User: Which surface of the target does this minibinder cover? The target is a cyanovirin-N domain-containing protein from leotiomyceta.

Target: MSFHLTAESLRLEENHILSAQLRNADGELVDSSIDLNTIIGNVDGRLEWGGQNFSESAEEVQFGIESENDVPVLRALLKKAGEECAAADVNLSERIVNENGAFVFV

Starting binder: DRELIAEFERLVKEYTAQIAKMKDLPAARDYVLRASRTLYDIIVAVKSRKKRQEMKAIQDIFHALYMRLKAEVRELEAQ

Structure prediction before any mutation:
């Protein structure tokens, strides 16, 4: 289910480019990436699917495979309205899948 | 911030010392993950942007070590 189980060299580049070698339907590894700024935004300090440009108002961006659930988590400190910030996180496998060697927003 | 920064510094020393003693890779992986996460949680509570950046550089080392240990344990278990 989670795309990281079929990925090698999974990493976040430039705070917003999710990159990996993804295994396709033939079992071959394919270089693939998806720009999270096209599918995730910052809505008042929360990471929101379907938004845009979350990284432009984010600090302390971190990506990793976290905990015993073995899930791919994006974390960031997001600017809210005014001068406040909020810590936010999201499981990227909620809406991103490996489709035949490509990252797809679903 | 002063109390958070002091706690961060204390924990970094404690985690570093403990990691140096650990020989069991799966246990080290799990310990470093908890350390990395605890340090991150302190960082995001600090108000000073400059201090957050300095602390994050240190926490990045723990996070990278976690990712490396995770990969090493995966390889060991595949044998």
């Amino acid at each position: 289910m989670s795309f990281h189980l079929t990925a090698e060299s999974l990493r976040l580049e430039e705070n917003h480019i999710l990159s990996a070698q993804l295994r396709n339907a033939d079992g071959e590894l394919v270089d693939s990436s998806i720009d999270l700024n096209t599918i995730i935004g910052n809505v008042d300090g929360r990471l929101e699917w379907g938004g845009q440009n979350f990284s432009e108002s984010a600090e302390e961006v971190q990506f990793g495979i976290e905990s015993e659930n073995d899930v791919p988590v994006l974390r960031a400190l997001l600017k809210k309205a005014g001068e406040e910030c909020a810590a936010a996180d999201v499981n990227l496998s909620e809406r991103i899948v490996n489709e035949n060697g490509a990252f797809v927003f679903v | 911030d002063r109390e958070l920064i002091a706690e961060f510094e204390r924990l970094v020393k404690e985690y570093t010392a403990q990691i140096a003693k650990m020989k069991d890779l799966p246990a080290a992986r799990d310990y470093v993950l908890r350390a990395s996460r605890t340090l991150y949680d302190i960082i995001v509570a600090v108000k000073s942007r400059k201090k957050r950046q300095e602390m994050k550089a240190i926490q990045d080392i723990f996070h990278a070590l976690y990712m490396r240990l995770k990969a090493e344990v995966r390889e060991l278990e595949a044998q």

Advisor: Mainly the strand and loops from target Glu59 to Ser67, a glutamate-rich stretch, along with nearby Arg75, Ala76, Leu77 and Ala87. The 79-residue binder lays its second and third helices across them. All structures and outcomes here come from computation, not measurement.

User: What does p.Tyr66Trp do in the binder's third helix?

Advisor: Predicted affinity falls sharply from the start. Binder Tyr66 hydrogen-bonds to the backbone of target Ile65. Tryptophan is bulkier and lacks the hydroxyl, but the variant cannot be placed reliably, so the cause is uncertain.

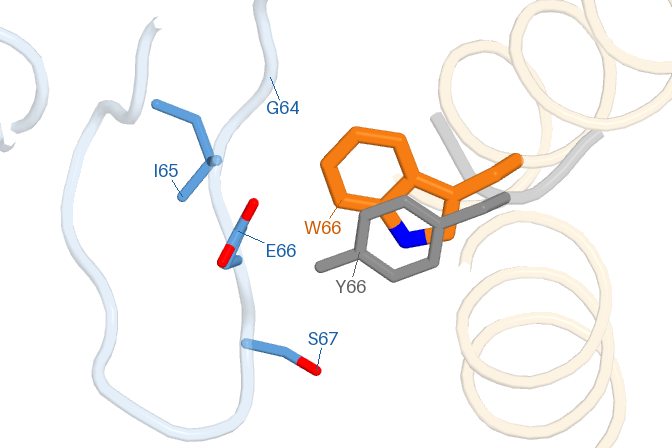
The p.Tyr66Trp swap, with the old side chain gray, the new one orange, and target Gly64, Ile65, Glu66 and Ser67 blue. The close-ups each come from a single predicted structure, whose polar contacts are dashed; the text follows the consensus of the predictions, so the two can differ.

User: And p.Tyr66Arg?

Advisor: It ranks lower than the start. Arginine can donate hydrogen bonds, but no dependable model shows whether it replaces tyrosine's bond to target Ile65.

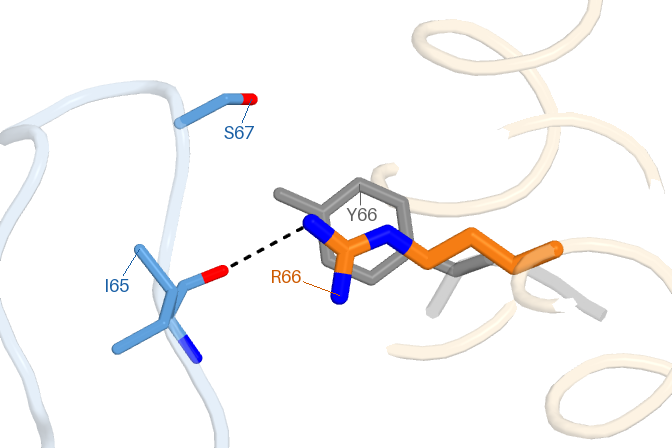
The p.Tyr66Arg swap beside target Ile65 and Ser67.

User: How does p.Tyr40Phe fare in the second helix?

Advisor: It is a large predicted loss. Binder Tyr40 rests against target Glu60, Gln62 and Arg75 and hydrogen-bonds to the backbone of Glu60 and Ala76. The variant's binding mode is unresolved, but removing only the hydroxyl suggests those bonds matter.

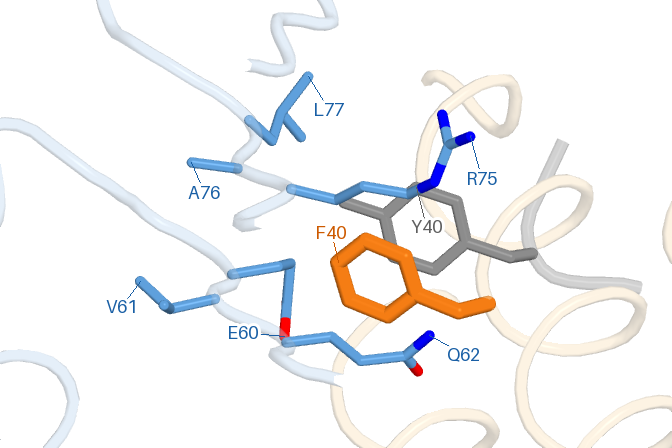
The p.Tyr40Phe swap among target Glu60, Gln62, Arg75 and Ala76.

User: What about p.Gln59His?

Advisor: It underperforms badly in silico. Binder Gln59 hydrogen-bonds to target Gln62. A rigid ring may not reproduce the flexible amide's geometry, though the modelled complex is too uncertain to tell.

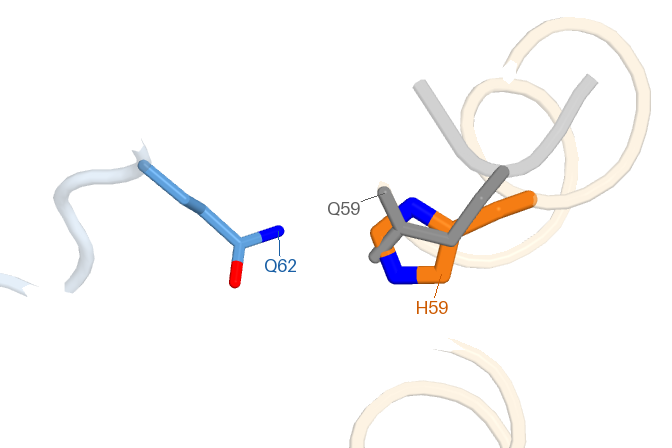
The p.Gln59His swap beside target Gln62.

User: How does the trial of p.Ile43Phe + p.Arg49Lys turn out?

Advisor: The pair ranks far lower. Binder Ile43 touches target Glu60, while binder Arg49 forms a salt bridge with target Glu59. The variant has no trustworthy placement, and the effects of the larger hydrophobe and shorter cation cannot be separated.

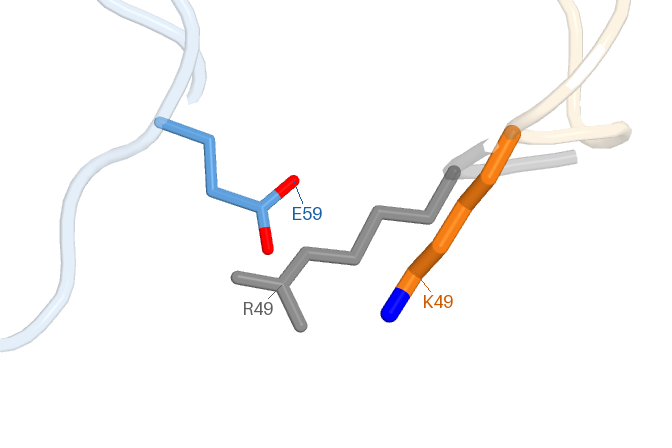
The p.Arg49Lys swap beside target Glu59.

User: And p.Lys56Leu?

Advisor: It is predicted to be strongly deleterious, so the start remains the running best. Binder Lys56 lies against target Glu60. Leucine's contacts are unclear, but losing a positive charge beside this acidic loop is a plausible cost.

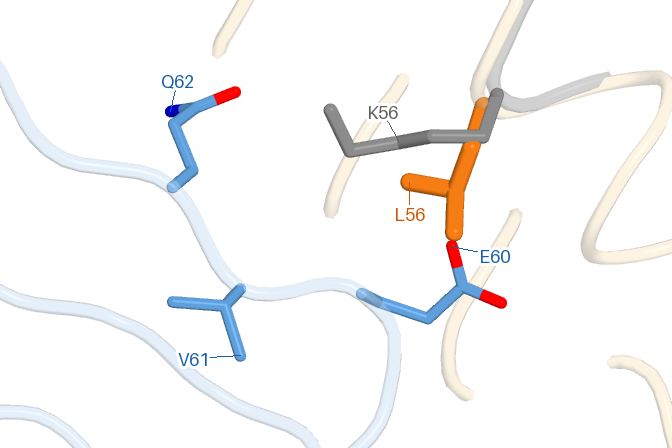
The p.Lys56Leu variant laid onto the earlier design's pose, with target Glu60, Val61 and Gln62.

User: What happens with p.Leu33Phe?

Advisor: Predicted affinity rises, making this the running best. In the second helix, binder Leu33 touches target Ser67, whereas phenylalanine also reaches Glu66 and Glu68. The broad ring probably covers this edge more fully. Binder Tyr66 also gains packing and a backbone hydrogen bond with target Ser67.

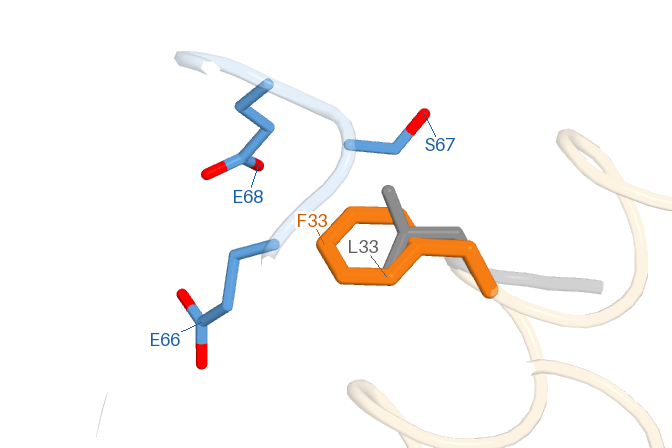
The p.Leu33Phe swap beside target Glu66, Ser67 and Glu68.

User: On that background, what does p.Lys56Arg do?

Advisor: It brings a large predicted gain and is carried forward. Where lysine simply rests on target Glu60, arginine adds a salt bridge to it and hydrogen bonds to the backbone of Glu60 and Val61. Binder Val44 and Arg52 also settle against target Glu60. Taken with the leucine result, this suggests the site favors positive charge combined with several hydrogen-bond donors.

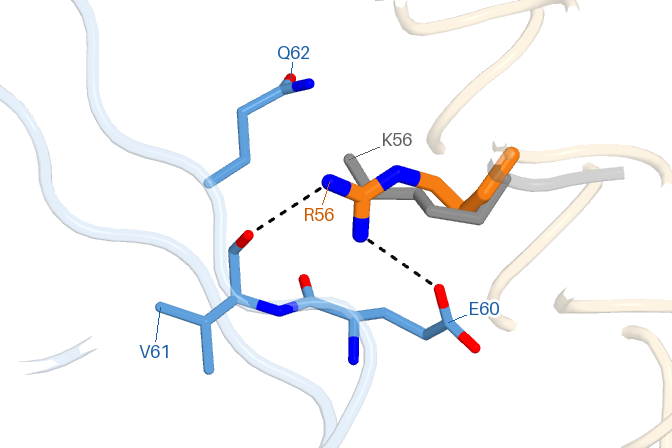
The p.Lys56Arg swap beside target Glu60, Val61 and Gln62.

User: How about p.Tyr66Leu?

Advisor: It ranks far below the running best. Tyrosine's packing and backbone bonds with target Ile65 and Ser67 vanish, and leucine makes no lasting contact. Binder His63 loses its bond to the target Phe63 backbone, and binder Arg34 its salt bridge to target Glu68. Binder Lys70 trades packing on target Ile65 for a backbone bond, apparently too little compensation.

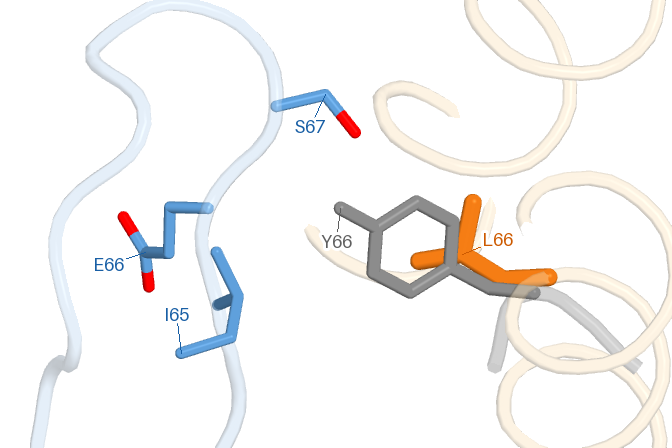
The p.Tyr66Leu swap beside target Ile65, Glu66 and Ser67.

User: What comes of p.Tyr66Asp + p.Lys70Tyr?

Advisor: The pair outperforms the running best in silico, and both swaps stay. Binder Asp66 gives up tyrosine's contacts and holds none of its own. Binder Tyr70 lies against target Ile65 as lysine does, without the salt bridge to target Asp70. Elsewhere, binder Arg29 and Arg74 gain backbone bonds to target Ile65 and His4, respectively, and binder Met67 meets target Gly64. These may offset the loss of binder Tyr66, but neither swap can be credited alone.

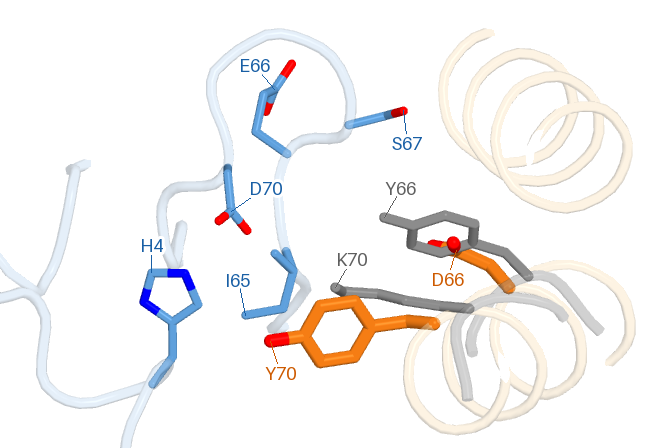
The p.Tyr66Asp + p.Lys70Tyr swaps with target His4, Ile65, Ser67 and Asp70.

User: And p.Arg37Trp + p.Arg49Asp?

Advisor: Predicted affinity falls. Binder Trp37 still touches target Arg75 and removes a like-charge pairing there, but forfeits the salt bridge to target Glu66. Binder Asp49 replaces the bridge to target Glu59 with a nearby negative charge. Poorer charge matching probably contributes, at either position or both.

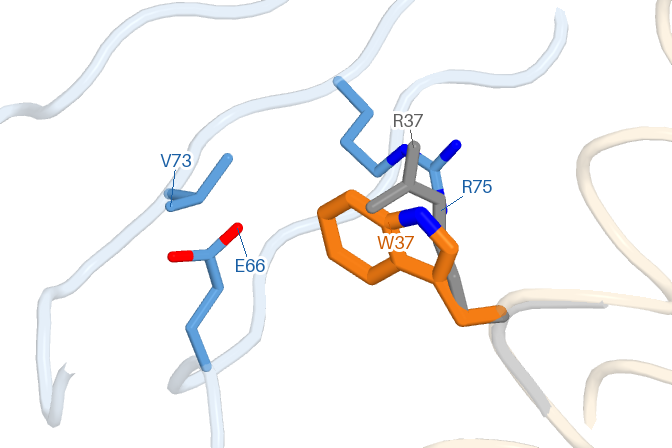
The p.Arg37Trp swap with target Glu66, Val73 and Arg75.

User: What does p.Arg49His + p.Arg52Tyr give?

Advisor: A large predicted loss. Binder His49 lets go of target Glu59. Binder Tyr52 touches and hydrogen-bonds to target Glu60, but lacks arginine's salt bridges to Glu59 and Glu60 and its contact with Leu77. Binder Lys47 now meets target Leu77, while binder Arg56 loses its bond to target Val61. Together, the swaps seem to leave the acidic loop short of positive partners.

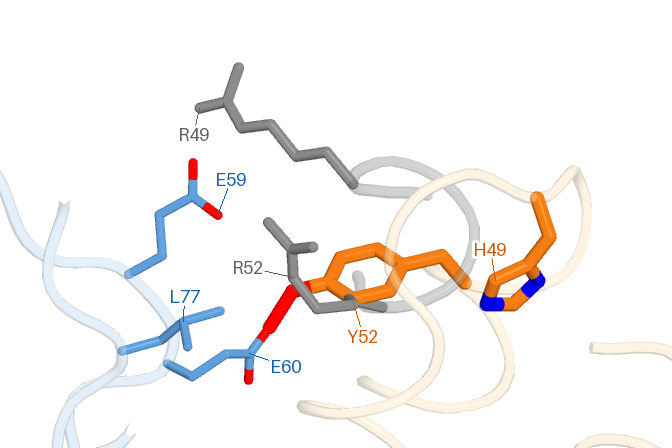
The p.Arg49His + p.Arg52Tyr swaps with target Glu59, Glu60 and Leu77.

User: How does p.Arg34His + p.Arg74Glu compare?

Advisor: It is predicted to be neutral and is not kept. Binder His34 gains a hydrogen bond to target Glu68, where Arg34 now has no stable contact. Binder Glu74 loses arginine's salt bridge to target Glu8 and backbone bonds to target His4, Leu5 and Ala7. The effects may cancel, or both may be small.

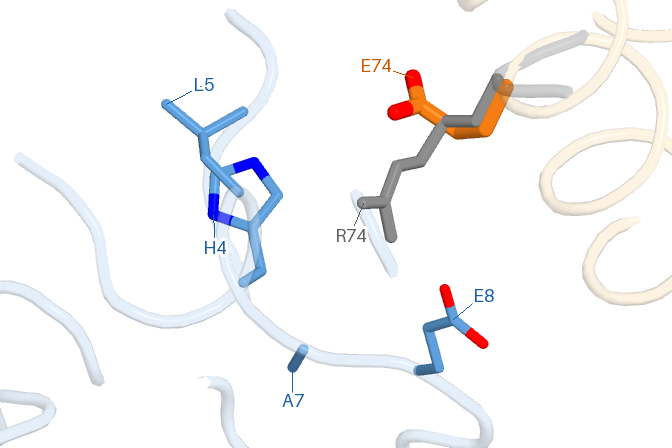
The p.Arg74Glu swap with target His4, Leu5, Ala7 and Glu8.

User: And p.Arg34Asp alone?

Advisor: It ranks about level, leaving the running best in place. Neither side chain engages the target consistently, which may explain why reversing the charge matters so little.

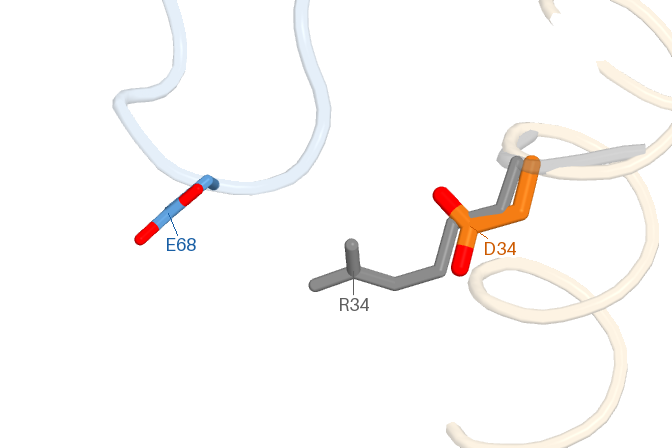
The p.Arg34Asp swap with target Glu68.

User: What about p.Arg74Lys?

Advisor: Predicted affinity is essentially unchanged, and arginine stays. Lysine only grazes target Leu5, giving up the backbone bonds and the bridge to target Glu8. That network looks extensive, yet both trials at this position suggest it contributes little.

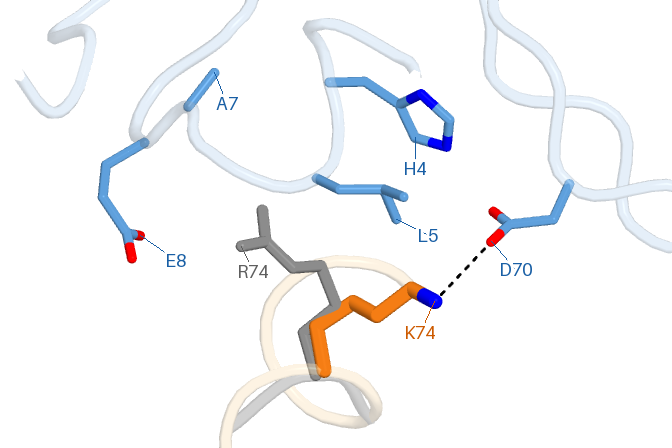
The p.Arg74Lys swap with target His4, Leu5, Ala7 and Glu8.

User: What does p.Asp30Ser do?

Advisor: It performs about the same in silico and is not adopted. Binder Asp30 hydrogen-bonds to target Ser67, which the shorter serine merely brushes, so that bond appears dispensable.

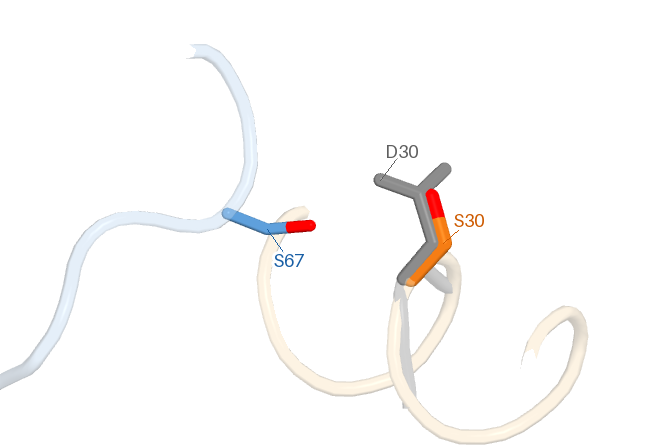
The p.Asp30Ser swap beside target Ser67.

User: Which design ranks highest overall?

Advisor: The one carrying p.Leu33Phe + p.Lys56Arg + p.Tyr66Asp + p.Lys70Tyr. It ranks far above the start, and its interface is modelled with confidence.

Final binder: DRELIAEFERLVKEYTAQIAKMKDLPAARDYVFRASRTLYDIIVAVKSRKKRQEMRAIQDIFHALDMRLYAEVRELEAQ

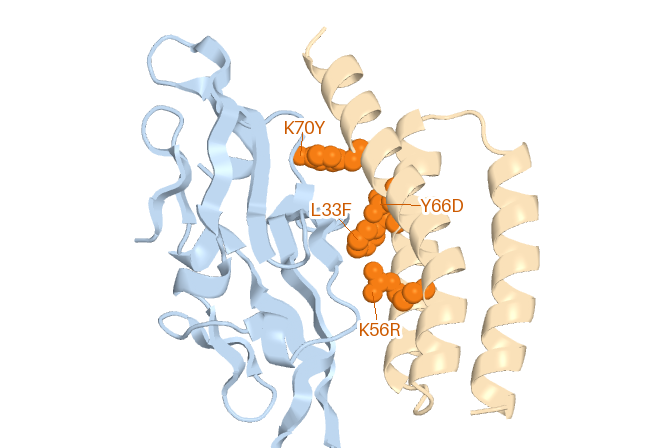
The whole final complex, with the target pale blue, the binder pale orange, and side chains differing from the start as orange spheres.

User: So what does this target want from a binder?

Advisor: The predictions favor arginines facing target Glu59 and Glu60, most clearly at binder position 56, with positions 49 and 52 supported only by paired swaps. In the middle of the site, they favor the hydroxyl-bearing ring of binder Tyr40 and the amide of binder Gln59. Near target Glu66 and Ser67, they prefer phenylalanine to leucine at binder position 33. Binder Arg37 and Ile43 look worth retaining, though neither is tested alone.

Beside target Ile65, context matters: with binder Lys70 present, tyrosine at position 66 outranks tryptophan, arginine and leucine, yet binder Asp66 with Tyr70 ranks higher still. Binder positions 30, 34 and 74 tolerate the swaps tried. The predictions argue against stripping positive charge from around the acidic loop, or dropping central hydrogen bonds to the target backbone without compensating contacts.